Mutating a nanobody against methionine sulfoxide reductase MsrA

How does a protein take hold of a surface where greasy side chains lie right beside charged ones? Covering the first kind releases water, while covering the second strips away water that must somehow be replaced. That was the problem posed by a site of helices and loops on MsrA from Alphaproteobacteria, the peptide methionine sulfoxide reductase that repairs oxidized methionine in proteins.

The target sequence: MQSIYLAGGCFWCTEAIFNQVKGINKIIPGYIGGKTPNPTYNMICNGNTGHAEAIECNFDEKIISLDDILEIFFSTHDPTQLNGQGNDIGTQYRSAIFCSTKLQKNKVDKFINSIQSNYVKKIVTEVKYGETFFKAEEYHFDYFKKNSNVPYCEIVIKPKLEKLKLIHGNKCNKF

The starting nanobody: DVQLVESGGGLVQPGGSLRLSCAASESISRFEYMAWYRQGPGEQRELVAVITKSGTANYADSVKGRFTISRDNAKNMVYLLMSNLRPEDTAVYYCNRGDLDPWGQGTQVTVSS

Co-folded model of the target and the binder:
């Protein structure tokens, strides 16, 4: 079992994506990478905490590899957009990966170097380790599952899930 | 940025066929995916077909069995062969690297009797 913390825009999106992936034991939305301790969603939305919206992704490396996790992550958001994701603008929506160990960080760095040639623009994903993760408020958990008919889920999240299905369907639970 | 130019659209009767082409200004062999999207009047763009670098193709349920995506890396071309077309396939069709700017102008497909 390993944990990795993935920030690919709004954590409702990232949660929805990785909830479909085989080998993921636990997904927890939260905040990481900033200085403010015990941040609330309202504090994050003000844009001055330095935290990114992220998920804690606990995965079974016997079922799904780190490389598979990274392939899914990079293909389901734009890693070349600085301090935002689509129409979600702000440092809380930045592309970032927070690693559990220095070894995991080195593997992530090598992976990013190996895929850079697939992009015209530079990948701007922040990569760090040793950051403290703060669990988000309970009403954020399973947001897409609970709220799939609201406009954000229809317009932003569902297209990402369709892309996930078409590109990575063999790594996903039944849609 | 890569420039993408779609062509091959037109007016066709239900049951007809069209072949769409996408010319890329840069080598498509370096991209992990190429895809076709479509956007109907007043609708959001939707993903209809994807082809990987290795040539594996996958399709949205609405077009599976009727559309075929292919790529020619030597010519920097991506194709969408559409058969058994229906009025609901009417849309502007775009190729893209996976919902990343920039987008081309697209090519209009109109299926009408």
């Amino acid at each position: 079992m390993q944990s990795i913390y993935l920030a690919g825009g709004c954590f409702w999106c990232t949660e929805a994506i990785f909830n479909q992936v085989k080998g993921i034991n636990k997904i927890i939305p939260g905040y990481i990478g900033g200085k403010t301790p015990n941040p609330t969603y309202n504090m994050i939305c003000n844009g001055n905490t330095g935290h990114a919206e992220a998920i804690e992704c606990n995965f079974d490396e016997k079922i799904i590899s780190l490389d598979d996790i990274l392939e899914i992550f990079f293909s389901t958001h734009d890693p070349t957009q600085l301090n935002g994701q689509g129409n979600d603008i702000g440092t809380q929506y930045r592309s970032a990966i927070f690693c559990s160990t220095k070894l995991q960080k080195n593997k992530v760095d090598k992976f990013i170097n190996s895929i850079q040639s697939n992009y015209v623009k530079k990948i701007v994903t922040e990569v760090k380790y040793g950051e403290t993760f703060f669990k988000a408020e309970e009403y954020h958990f399973d947001y897409f599952k609970k709220n799939s008919n609201v406009p954000y889920c229809e317009i932003v999240i569902k297209p990402k899930l369709e892309k996930l299905k078409l590109i990575h369907g063999n790594k996903c639970n039944k849609f | 940025d890569v420039q993408l130019v779609e062509s091959g659209g037109g007016l066709v009767q239900p049951g007809g066929s069209l072949r769409l082409s996408c010319a890329a200004s840069e080598s498509i062999s370096r991209f992990e995916y190429m895809a076709w999207y479509r956007q109907g009047p007043g609708e959001q763009r939707e993903l209809v077909a994807v082809i990987t670098k290795s040539g594996t193709a996958n399709y949205a349920d609405s077009v599976k069995g009727r559309f075929t995506i292919s790529r020619d890396n030597a010519k920097n071309m991506v194709y969408l062969l559409m058969s058994n077309l229906r009025p609901e396939d009417t849309a502007v069709y775009y190729c893209n690297r996976g919902d990343l700017d920039p987008w081309g102008q697209g090519t209009q497909v109109t299926v009408s009797s």

Every structure and every change in binding described here was computed, and none was measured. Residues were numbered sequentially along each chain, without an antibody numbering scheme. Each mutant was made from the best design so far and compared with it.

1. The first mutation was R97F, in the nanobody's CDR3, where the arginine only grazed target residues N118, Y119 and V120. The change was predicted to be advantageous and was carried forward. The phenylalanine settled against the target's V120, probably because a flat, nonpolar ring made a better partner for valine than a flexible chain ending in a charge.

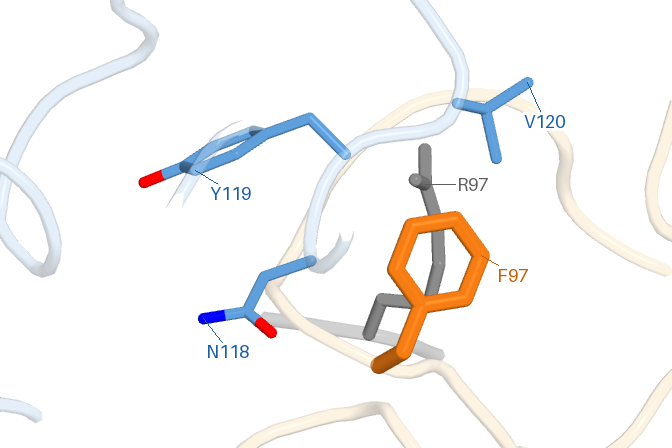
R97F is shown with the old side chain in gray, the new one in orange, and target residues N118, Y119 and V120 in blue. These views use one predicted model apiece and draw its polar contacts as dashes; the text counts only contacts that most of the models share.

2. D99E lengthened a CDR3 aspartate that lay just within reach of the target's K163. This was computed to be strongly unfavorable, and the aspartate stayed. The glutamate did lie against K163 and form a salt bridge with it, but binder G98 lost its backbone hydrogen bond to that lysine, and binder L100 came away from target D78. The new ion pair apparently cost more in the surrounding loop than it returned.

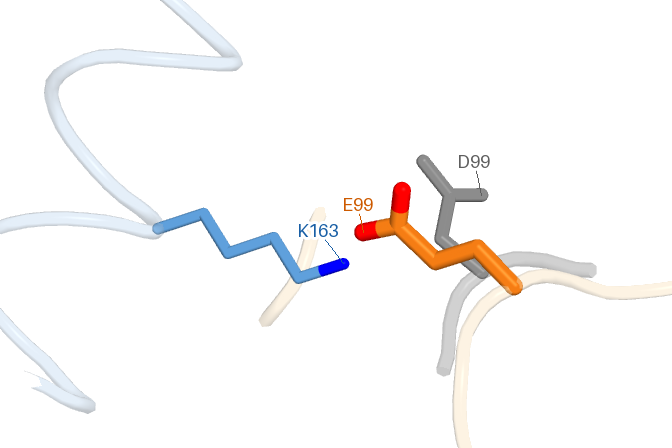
D99E is shown beside target K163.

3. In CDR1, Y33K replaced a tyrosine that hydrogen-bonded to target K163 and rested on target I167. The mutation was expected to hurt badly and was dropped. The mutant could not be placed reliably on the target, so its contacts were unknown. Losing the ring's nonpolar surface was a plausible cause, perhaps compounded by a positive charge near the target's lysine.

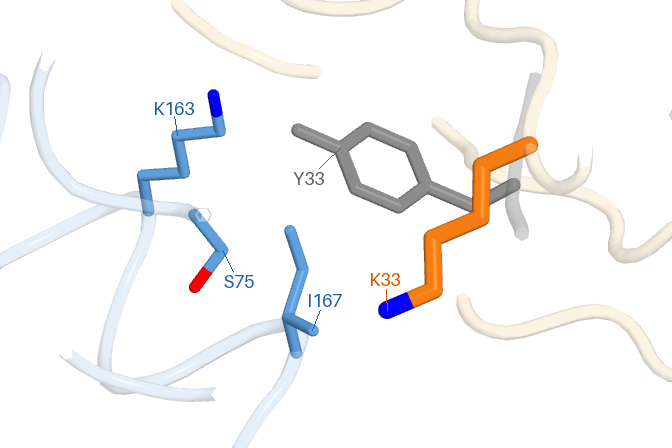
Y33K is shown with target S75, K163 and I167.

4. G98Q added a side chain to a CDR3 glycine whose backbone hydrogen-bonded to target K163. It was predicted to be very damaging, so the glycine remained. The glutamine merely brushed target N118. Although binder D99 gained a salt bridge to K163, binder F97 and L100 lost their packing against target V120 and D78, respectively. A polar amide without a good partner may have unsettled the loop.

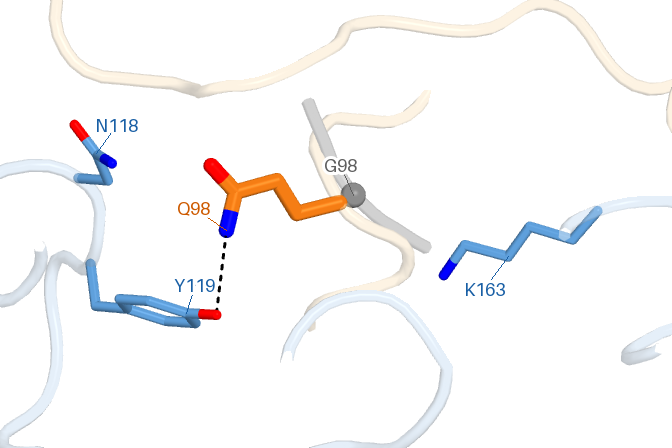
G98Q appears among target N118, Y119 and K163.

5. Further along CDR3, L100R exchanged a leucine that lay against target D78 and Y119. The exchange was computed to be unfavorable and was not kept. Arginine held on to Y119, but it made no salt bridge with D78, and its charge ended up near target K163. Repulsion from that lysine probably added to the cost of the lost packing.

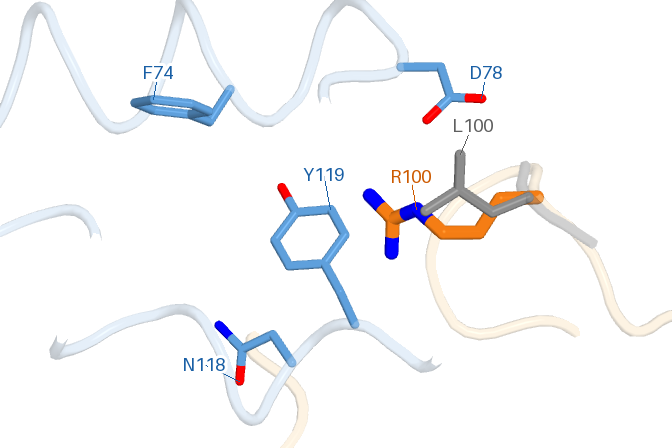
L100R is shown with target F74, D78, N118 and Y119.

6. The CDR2 mutation N58Y altered an asparagine that touched target L166 and hydrogen-bonded to its backbone. Tyrosine here was predicted to be severely damaging, and the mutant was set aside. No dependable model of the complex emerged. One reading was that a short amide could approach the target's main chain in a way that a bulky ring could not.

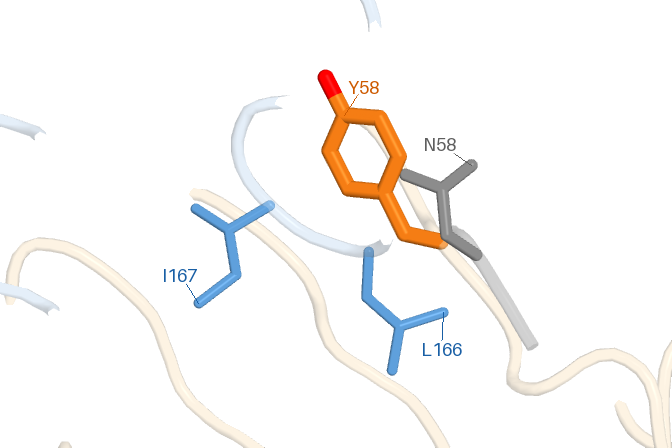
N58Y is shown next to target L166 and I167.

7. Also in CDR2, K53R changed a lysine that had no consistent contact with the target. This mutation was expected to help, and it joined R97F in the best design so far. The arginine formed a hydrogen bond to target N118. Since the charge was unchanged, the benefit likely came from the guanidinium group, which reaches farther and offers more ways to donate a hydrogen bond.

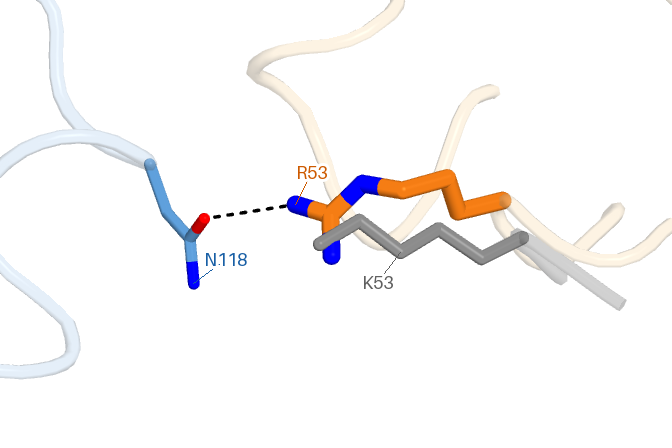
K53R is shown with target N118.

8. Y33D returned to the CDR1 tyrosine, which in the current model leaned on target I167. Aspartate was computed to be highly unfavorable, and the tyrosine was retained. As with lysine, the nanobody found no well-defined position on the target. With both signs of charge faring poorly, the simplest inference was that the isoleucine needed a large, uncharged partner here.

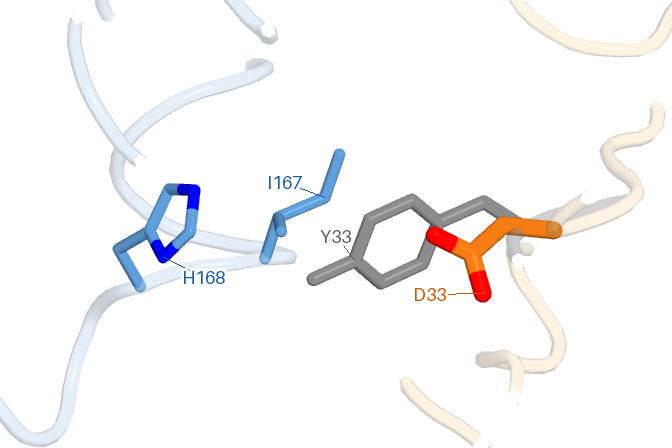
Y33D is laid onto the earlier design's pose, near target I167 and H168.

9. L100M put methionine in place of the CDR3 leucine that contacted target D78 and Y119. It was expected to hurt, so leucine stayed. The methionine still packed against Y119 but no longer against D78. Being nonpolar was apparently not enough, and the branched shape of leucine may have filled this spot better than a slender, flexible chain.

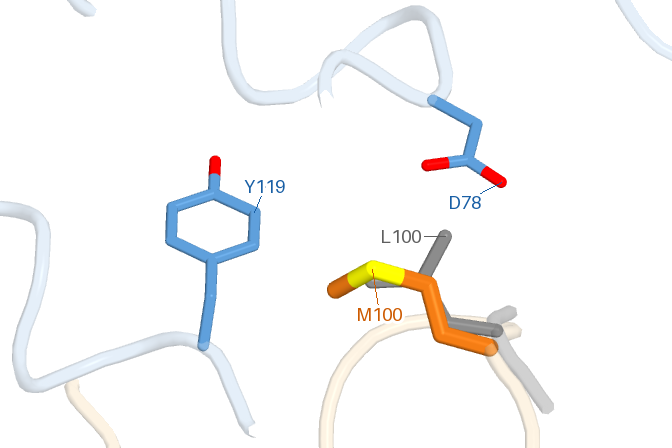
L100M appears beside target D78 and Y119.

10. V50Q changed a CDR2 valine that nestled against target L166 and I167. The mutation was predicted to be heavily damaging and was discarded. The modelled complex was too uncertain to show new contacts. Presumably a longer, polar side chain suited this patch poorly, since leucine and isoleucine side chains offer an amide no hydrogen bonds to replace those it makes with water.

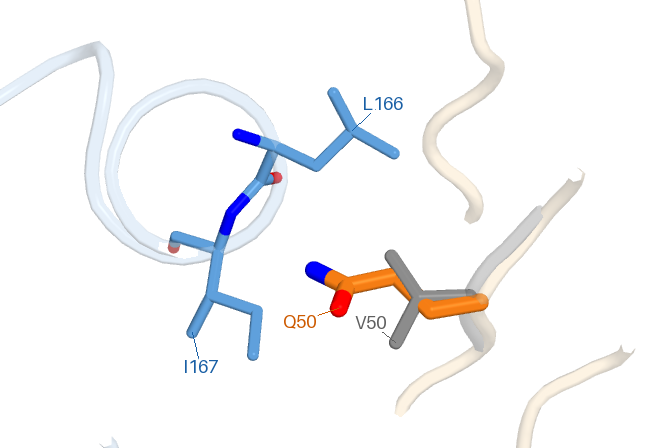
V50Q is overlaid on the earlier design's pose, with target L166 and I167.

11. In CDR1, R30Y replaced an arginine that hydrogen-bonded to the backbone of target S117 and Y119. This was expected to hurt a great deal, and the arginine was kept. The mutant had no trustworthy bound arrangement. Arginine can donate hydrogen bonds to neighboring backbone carbonyls at once, and a tyrosine hydroxyl on a rigid ring probably could not do the same job.

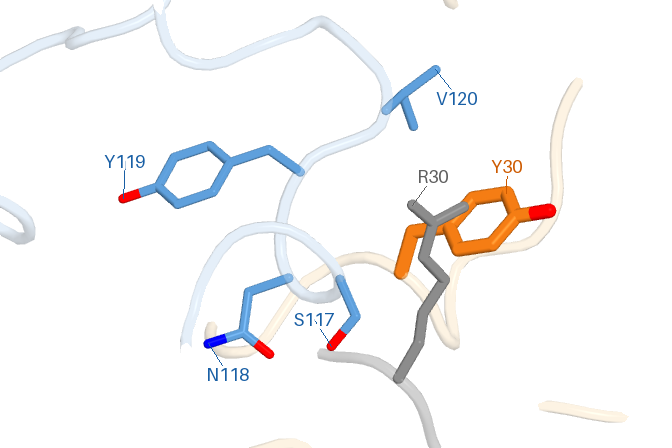
R30Y is shown with target S117, N118, Y119 and V120.

12. G98L revisited the CDR3 glycine with the backbone hydrogen bond to target K163. Leucine was computed to be favorable, and this mutant became the best design so far. The new side chain packed against target K163 and I167, while binder F31 gained contact with target Y119. Set beside the glutamine result, this suggested that there was room for a side chain, provided it was nonpolar and could lie along the isoleucine and the hydrocarbon stem of the lysine.

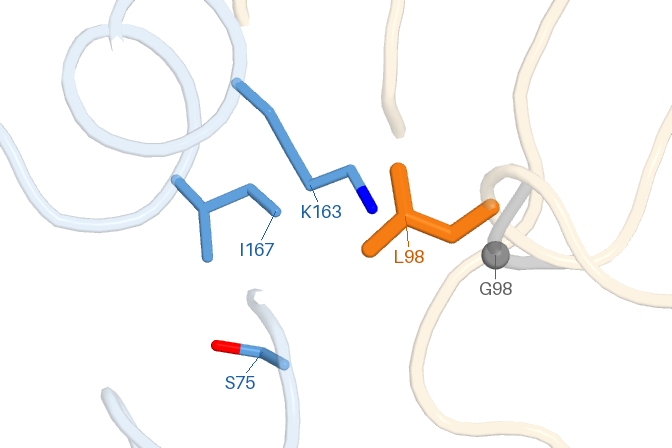
G98L appears among target S75, K163 and I167.

13. L100N placed an asparagine where the CDR3 leucine met target D78 and Y119. The change was predicted to be damaging and went no further. Asparagine only skimmed those residues, and target Y119 also lost its backbone hydrogen bond with binder R30 and its packing with binder F31. A new salt bridge from binder D101 to target K121 evidently did not compensate. Like arginine and methionine, asparagine seemed unable to reproduce the leucine's fit.

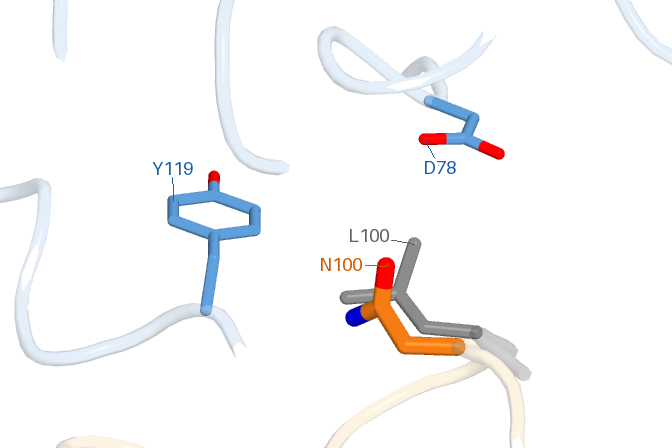
L100N is shown with target D78 and Y119.

14. L98Q swapped the recently added CDR3 leucine, which rested on target K163 and I167, for glutamine. It was computed to be sharply unfavorable, and the leucine remained. This time no binding geometry could be assigned with confidence. Glutamine had now fared much worse than both glycine and the similarly sized leucine, which pointed to polarity more than bulk as the trouble.

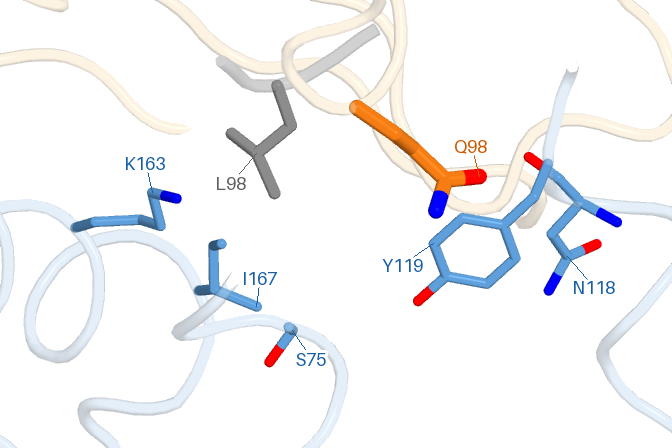
L98Q is laid onto the earlier design's pose, among target S75, N118, Y119, K163 and I167.

15. F97L trimmed the CDR3 phenylalanine that sat against target V120. The mutation was predicted to be tolerated, with no clear gain, so phenylalanine was retained. Leucine made only glancing contact with V120, and binder F31 slipped off target Y119. These thinner contacts did not explain the unchanged outcome, though the result suggested that an aromatic ring was not essential here.

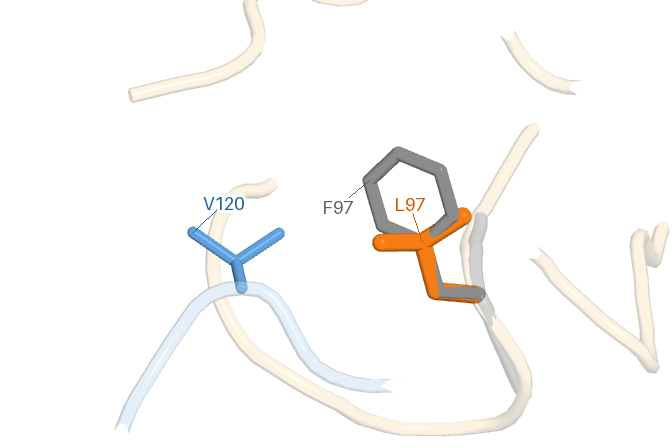
F97L is shown beside target V120.

16. E32Q removed the charge from a CDR1 glutamate that scarcely reached target N118. It was expected neither to help nor to hurt, and the design was left as it was. The glutamine touched N118 just as lightly. This position probably lay at the margin of the interface, where an acid and its amide served about equally well.

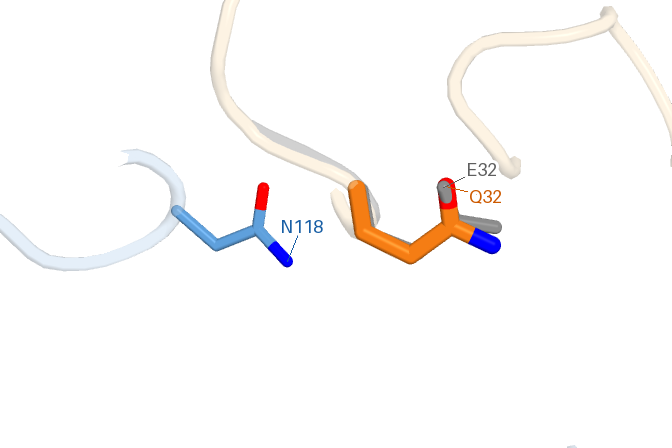
E32Q is shown near target N118.

17. At the end of CDR3, P102Y replaced a proline in faint contact with target V120. Tyrosine was predicted to be strongly damaging and was not adopted. It did pack against V120, but binder L100 lost its hold on target D78 and Y119, and binder F31 also left Y119. Binder D101 gained a salt bridge to target K121 while coming close to the like charge of D78. The rigid proline may have been keeping the loop in shape for its neighbors.

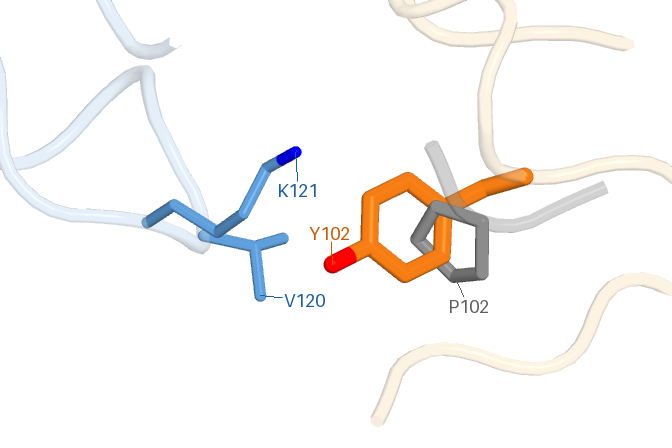
P102Y appears with target V120 and K121.

The best design overall carried R97F, K53R and G98L. It was predicted to bind far better than the starting nanobody, and its interface was modelled with confidence.

The final sequence: DVQLVESGGGLVQPGGSLRLSCAASESISRFEYMAWYRQGPGEQRELVAVITRSGTANYADSVKGRFTISRDNAKNMVYLLMSNLRPEDTAVYYCNFLDLDPWGQGTQVTVSS

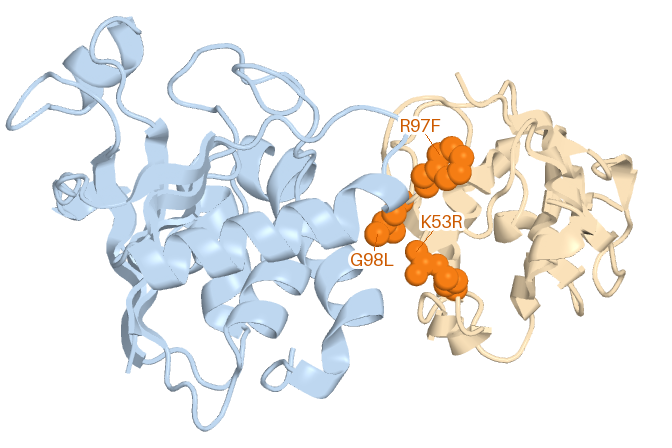
The whole final complex is shown with the target in pale blue, the binder in pale orange, and the side chains that differ from the start as orange spheres.

So what did this target want from a binder? The predictions favored nonpolar cover for the target's helical patch of K163, L166 and I167, supplied by the binder's aromatic Y33 and aliphatic L47, V50 and L98, with the small amide of N58 alongside. At the target's D78, Y119 and V120, they favored a second nonpolar cluster from the binder: F31, phenylalanine or leucine at 97, and leucine in particular at 100.

Around those patches, the predictions favored arginines at binder positions 30 and 53, hydrogen-bonding to the target's S117 to Y119 stretch. The binder's framework also took part, with V2 against target V120, Q44 bonded to the backbone of target I155, and D61 paired with target K165, although these positions, like F31 and L47, were never varied.

The predictions argued against giving the binder a charge at 33, glutamine at 50 or 98, or tyrosine at 30, 58 or 102, and against lengthening its D99. Above all, they favored new contacts that left the existing packing intact, since no added salt bridge made up for loosening the binder's fit at position 100.